Student: The target is an HTH marR-type domain-containing protein from Oceanospirillaceae: MNHDANPGFLFADIGRLMRQRFQQQLDHSELTYAQARALIYISRYPGSRQVELAELMEIQPITLARLIDLLQQQQLVERRADPRDRRAYRLHTTAAAQNPLQQIRQIGAGIYEQMMDGLDARQRDELASSLVQIRSNLSGSQTPASTHPEPQPI

The starting binder is a nanobody: QVQLVESGGGLVQAGDSLRLSCAASGRTDVLAAMAWFRQAPGKEREFVAAIDLEGGGTYYADSVRGRFTISKDNAKNTVNLRMNSLKSEDTAIYYCAATYAFWFFSSFKPKEFNYWGQGTQVTVSS

Co-folded model of the target and the binder:
Amino acid sequence: MNHDANPGFLFADIGRLMRQRFQQQLDHSELTYAQARALIYISRYPGSRQVELAELMEIQPITLARLIDLLQQQQLVERRADPRDRRAYRLHTTAAAQNPLQQIRQIGAGIYEQMMDGLDARQRDELASSLVQIRSNLSGSQTPASTHPEPQPI
Amino acid sequence: QVQLVESGGGLVQAGDSLRLSCAASGRTDVLAAMAWFRQAPGKEREFVAAIDLEGGGTYYADSVRGRFTISKDNAKNTVNLRMNSLKSEDTAIYYCAATYAFWFFSSFKPKEFNYWGQGTQVTVSS
């Protein structure tokens, strides 16, 4: 066993390859990869402020603002006024986003099945369990706040 | 490691409302999403609704959108399904499900869910 190998580089390579395949399959879509990614995040965190969402997505606020403008022009996203801060907006997907989001999820599910090809059910379960533990280790290295902000106040 | 217990099923008339609850116990900190599925006699188990446990985003099958509402109660590790305007075609065994790997690749197929409850019967009479 080569214990000089760093599995961390495999995570980065796998992530890059997954994004590349996702981008290729979006070529038949009206959405770019960046737009699809933003739509996914808004659907997962409905009612988030734009700055919070940009932080979650690890992109610049100005970049997200442009993506939201494009998605709003396509009627997939709406900005709702924040009742507690008139200078802020809270982001929501619209009903028109349901079909694009379903197509995005189907692309992702197809990529997942391709990734798992050659792994049996036991191997997939063990992999998932290990990845969950790794995620917990990285999340637990920070002092958890007892008042974690909820992503969706009214 | 994770146990799911459904409650709230029963017999109701068409047009009525019903609320199902699913209590999660055990190692619930690893869960990414919870969902409801249903299985009518002679049919395959089908997706009803899901909730992202981190961000709170909700997802619905077309057949129930606008009538059903999924929600979570973080203090009780409970996910609820409020079912309004029930129809006879909503008659099924309703199963609570949970998964630790959800959001990028979810197509809401049963195979994507790692933990399942025993099911609760919902019967809607005309």

Where do they meet?

Tutor: At a mostly helical site. The binder's CDR2 loop lies by target R44 and Y45, CDR3 reaches target M18, R105 and E113, and CDR1 touches target V132. Numbering is sequential along each chain, not an antibody scheme. All structures and outcomes here are computed predictions, and real binding may differ.

Student: Trial 1 makes G57F in CDR2 and S106E in CDR3. G57 shares a backbone hydrogen bond with target R44, and S106 grazes target R105. What happens?

Tutor: The predicted effect is strongly negative, so the starting design remains the incumbent, our best so far. No reliable pose emerges. Glycine may allow a backbone shape that phenylalanine resists, but either mutation could be responsible.

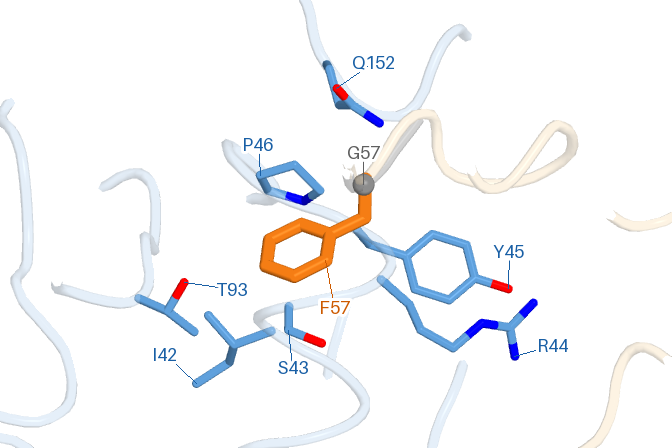
G57F laid onto the earlier pose near target R44, Y45 and P46, with the old residue gray, the new one orange and the target's residues blue. Only one of the repeated predictions is pictured each time, with dashes for its possible hydrogen bonds; the text counts only contacts that most of the models share.

Student: Trial 2 is D52Q in CDR2, where the aspartate forms a salt bridge with target R44.

Tutor: It is predicted to be strongly deleterious. Glutamine still rests against R44 but has no charge to pair with it. Binder E54 also loses its hydrogen bond to target Y45, and binder K111 its salt bridge to target E113. The aspartate probably helps position the whole binder.

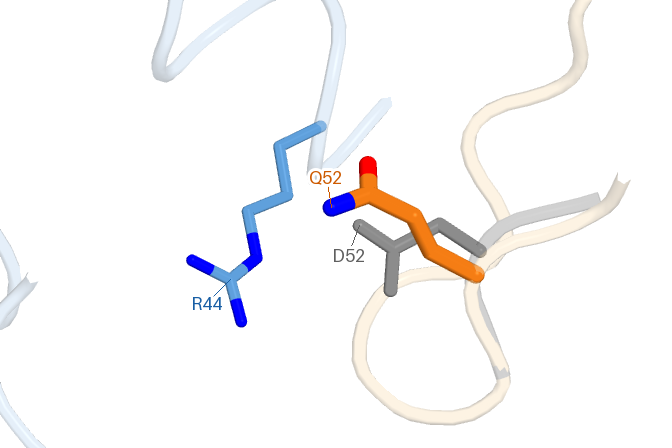
D52Q beside target R44.

Student: Trial 3 combines G57Y, at that backbone bond to target R44, with F105K in CDR3. F105 lies against target M18 and G108.

Tutor: The variant is far less likely to bind, by the model, and cannot be placed with confidence. Lysine may suit that nonpolar patch poorly, though losing the glycine could matter too.

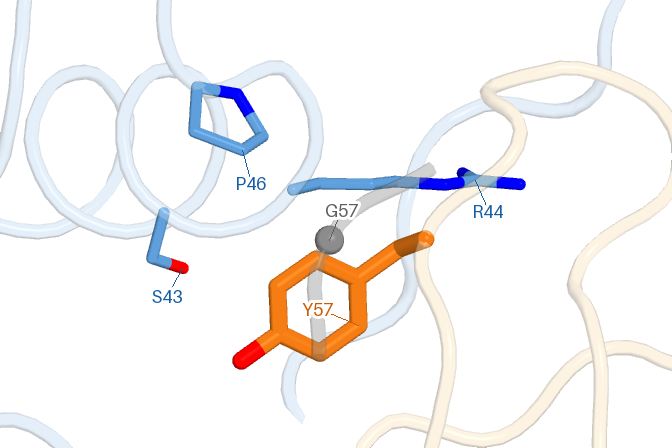
G57Y near target S43, R44 and P46.

Student: Trial 4 pairs D52N, at the salt bridge to target R44, with Y100F in CDR3. Y100 contacts target A128 and V132 and has a backbone hydrogen bond to target R135.

Tutor: The predicted effect is large and negative, with no dependable pose. Asparagine keeps aspartate's size without its charge, which fits trial 2, but the missing tyrosine hydroxyl may contribute.

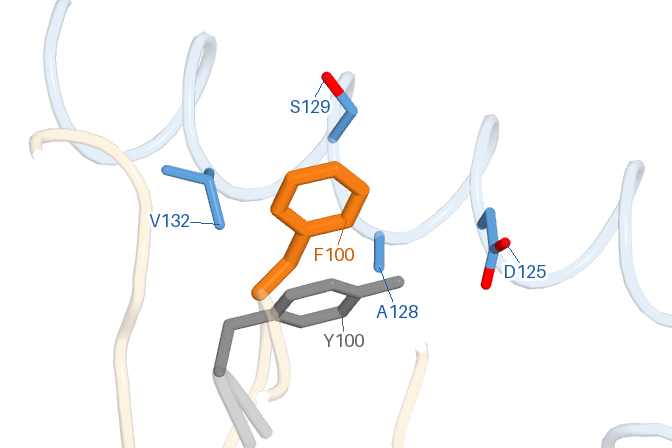
Y100F among target D125, A128, S129 and V132.

Student: What about trial 5, R27H in CDR1 and G56M in CDR2? R27 brushes target Q133, and G56 skims target R44 and P46.

Tutor: Together they are predicted to be strongly deleterious, and the binder's placement becomes uncertain. Such faint contacts don't explain it, although methionine might distort the loop.

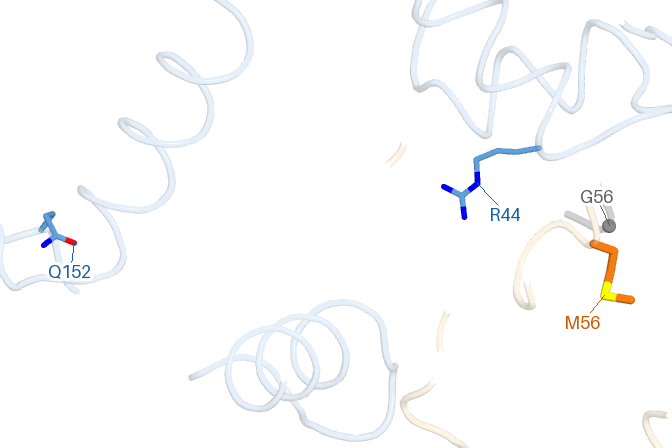
G56M near target R44 and Q152.

Student: Trial 6 makes Y100H and S107R in CDR3. Y100 meets target A128, V132 and R135, while S107 just reaches target A109.

Tutor: The predicted effect is positive, and this becomes the incumbent. The pose shifts, with H100 against target V132. R107 rests on target A109 and pairs with target E113, which binder K111 releases. Binder W103 gains target Y112, and binder F104 gains target R44 and R105. The new charge pair or the added packing may help, but neither mutation can take sole credit.

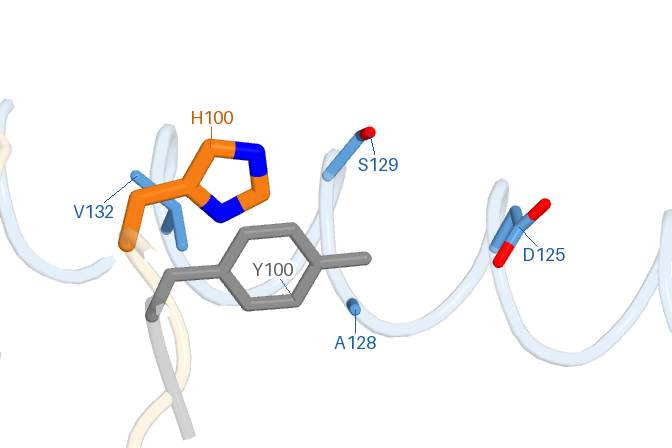
Y100H with target D125, A128, S129 and V132.

Student: Trial 7 tries G57Q and A101Q. G57 has its backbone bond to target R44, and A101 in CDR3 lightly touches target A128 and V132.

Tutor: By the model, this is much less likely to bind than the incumbent. The binder moves and Q101 meets target Y112, but Q57 lacks the backbone bond. Every replacement of G57 so far fares badly, suggesting that glycine matters, though each comes with another mutation.

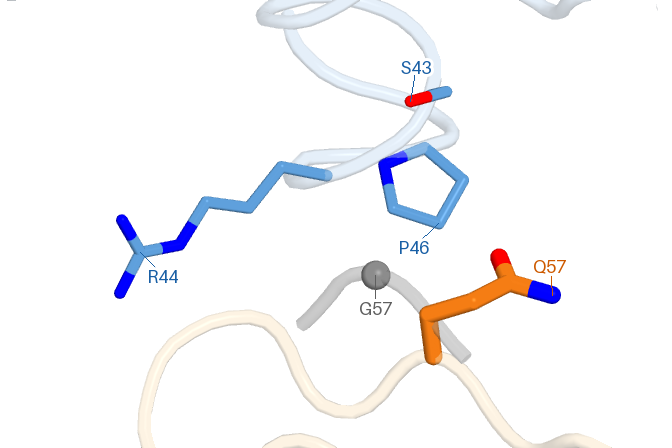
G57Q beside target S43, R44 and P46.

Student: Trial 8 is G55W. This CDR2 glycine makes only glancing contact with target R44, Y45 and P46.

Tutor: The predicted effect is strongly negative, and no convincing pose remains. A residue with little contact may still sit where the loop needs flexibility or has no spare room.

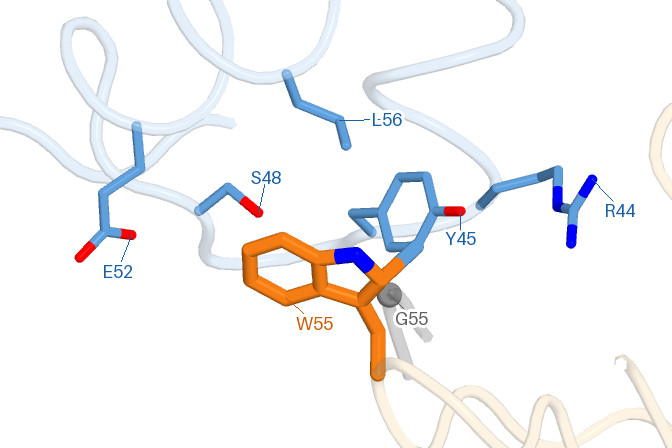
G55W near target R44, Y45, S48, E52 and L56.

Student: Trial 9 puts a smaller ring at the same spot, G55Y. How does that do?

Tutor: It too is predicted to be strongly deleterious, again without a trustworthy pose. Both results fit a tight turn that rejects bulk, though they say nothing about small side chains.

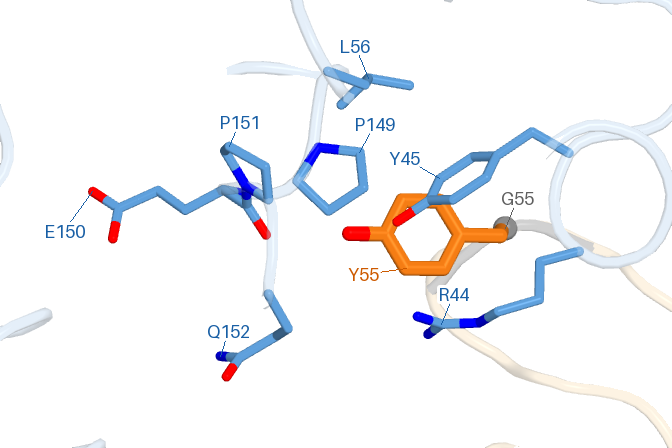
G55Y laid onto the earlier pose near target R44, Y45 and L56.

Student: Trial 10 combines D52Q with W103L in CDR3. D52 pairs with target R44, and W103 now lies against target M18 and Y112.

Tutor: The predicted effect is large and negative. In a shifted pose, Q52 hardly reaches target R44 and L103 only grazes target R105. Binder F105 loses target I40 and I104. D52Q alone is damaging in trial 2, so leucine's share is unclear.

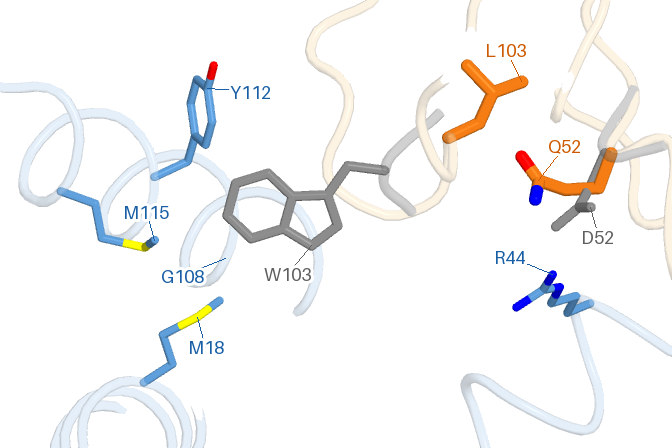
W103L and D52Q with target M18, R44, G108 and Y112.

Student: Trial 11 is S106I. In the incumbent, S106 has a backbone hydrogen bond to target R105.

Tutor: This is predicted to be beneficial and is carried forward. I106 only brushes target R105 and A109, but the pose shifts. Binder D29 and V30 settle against target V132 and A128 respectively, and binder H100 hydrogen-bonds to target D125, while some other contacts disappear. The branched side chain may act by shaping CDR3.

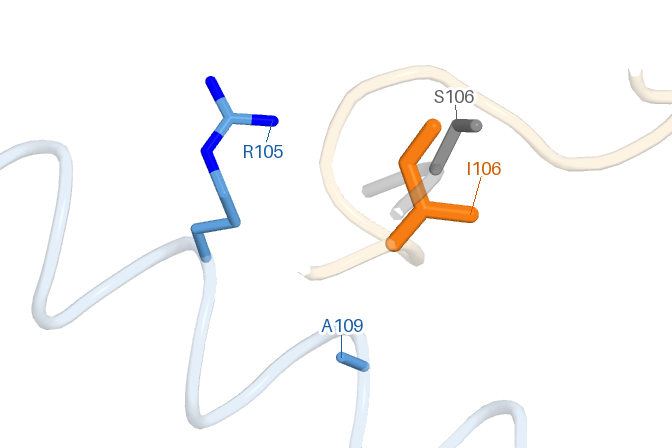
S106I beside target R105 and A109.

Student: Trial 12 makes R107W and F108D in CDR3. R107 hydrogen-bonds to target Q106, contacts A109 and pairs with E113. F108 leans on target R105.

Tutor: The variant is far less likely to bind, by the model. The binder repositions, with W107 against target R105 and D108 hydrogen-bonded to target Q102. Binder F104 loses target L101 and I104, and that lost hydrophobic packing may outweigh the new contacts.

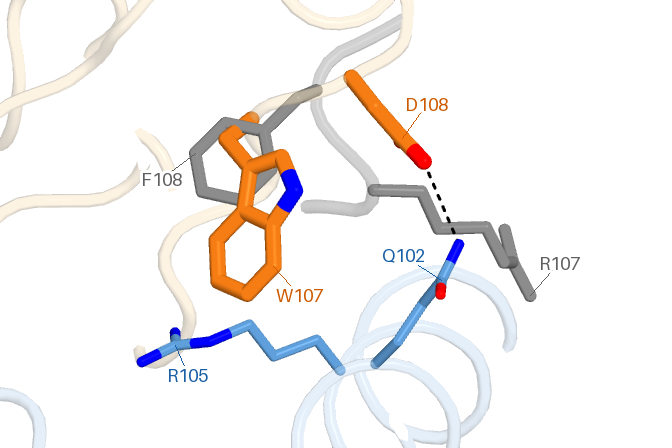
R107W and F108D near target Q102 and R105, with the old binder laid onto the new pose.

Student: Trial 13 brings F102G and W103Y in CDR3. F102 touches target R44 and P153, and W103 now has a backbone hydrogen bond to target R105.

Tutor: The predicted effect is positive, and both join the incumbent. G102 has no stable contact, while Y103 keeps the backbone bond. Binder G56 gains a backbone bond to target R44, binder F104 reaches target S43, and binder H100 meets target R124. Removing the F102 ring may let other residues settle around R44, but the mutations aren't tested separately.

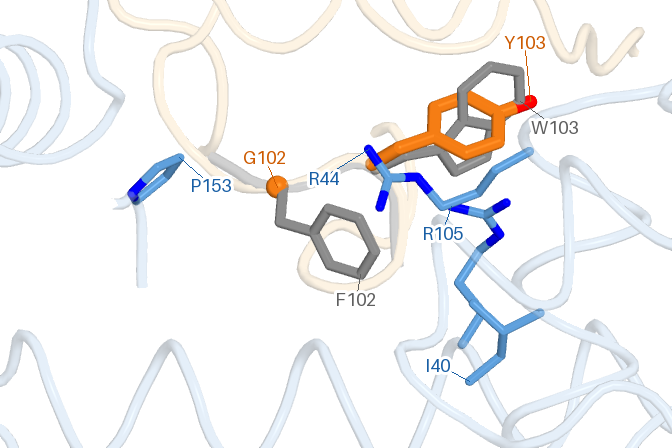
W103Y and F102G with target I40, R44, R105 and P153.

Student: Trial 14 is F104W. This CDR3 phenylalanine sits among target I40, S43, R44, L101, I104 and R105.

Tutor: It is predicted to be strongly deleterious. Tryptophan keeps those neighbours except R44. Binder G56 loses its bond to target R44, and binder K111 its salt bridge to target E113, which the incumbent has regained. The pocket probably fits phenylalanine closely, so a larger ring disturbs its surroundings.

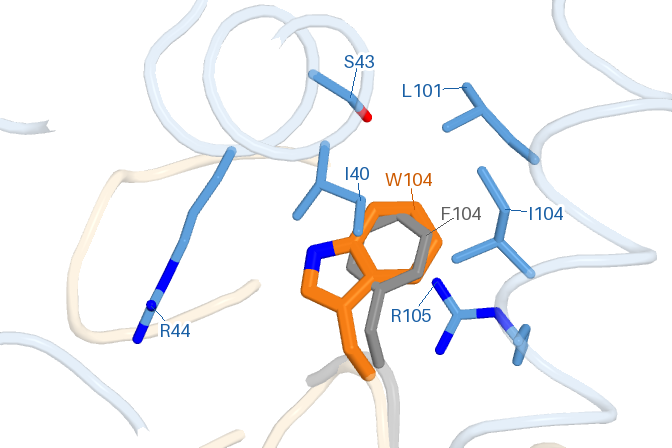
F104W among target I40, S43, R44, L101, I104 and R105.

Student: Trial 15 tries R107V, replacing the arginine that engages target Q106, A109 and E113.

Tutor: That is predicted to be neutral, so the incumbent stays. Valine rests against target R105 and Q106. Binder Y103 gains contact with R105 as binder I106 loses a backbone bond to it. The arginine's salt bridge appears dispensable here, perhaps because binder K111 also pairs with target E113.

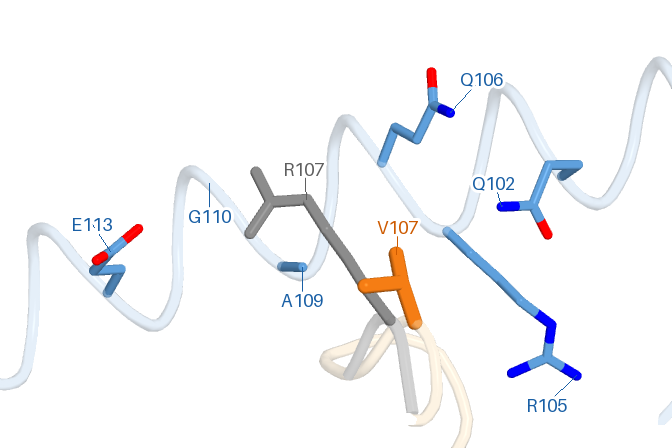
R107V near target R105, Q106, A109 and E113.

Student: Trial 16 puts R107D at that same position and adds F105L. F105 contacts target M18, G108 and Y112.

Tutor: By the model, it is about as likely to bind, and neither mutation is kept. L105 holds the same partners, suggesting that a nonaromatic hydrophobic side chain can serve. D107 only skims the target helix, again implying that positive charge is optional there.

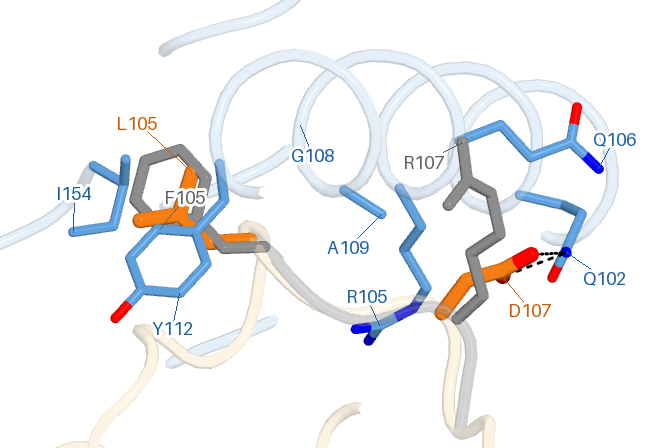
F105L and R107D with target R105, Q106, G108, A109 and Y112.

Student: Which design is best overall?

Tutor: The one from trial 13, carrying Y100H, F102G, W103Y, S106I and S107R. By the model, it is far more likely to bind than the start, and its interface is predicted with confidence.

Its sequence is: QVQLVESGGGLVQAGDSLRLSCAASGRTDVLAAMAWFRQAPGKEREFVAAIDLEGGGTYYADSVRGRFTISKDNAKNTVNLRMNSLKSEDTAIYYCAATHAGYFFIRFKPKEFNYWGQGTQVTVSS

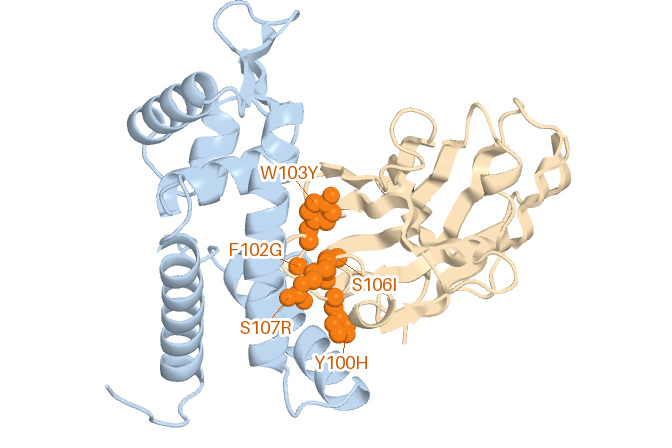
The final complex, with the target pale blue, the binder pale orange and side chains that differ from the start as orange spheres.

Student: So what does this target want from a binder?

Tutor: Around target R44, the predictions favor a negatively charged aspartate at binder position 52 and glycines at 55 to 57, the last two bonding backbone to backbone. In CDR3, they favor phenylalanine at 104, in the pocket lined by target I40, L101 and I104, and phenylalanine or leucine at 105, against target M18 and Y112.

Isoleucine is favored at binder 106. Binder H100 near target D125, and G102 with Y103, have support only from paired mutations, as does keeping binder F108 against target R105. Binder position 107 appears tolerant, accepting arginine, valine or, alongside F105L, aspartate.

The predictions argue against neutralizing binder D52, adding bulk to the CDR2 glycines, enlarging F104 to tryptophan and, less certainly, putting charges at binder positions 105 and 108.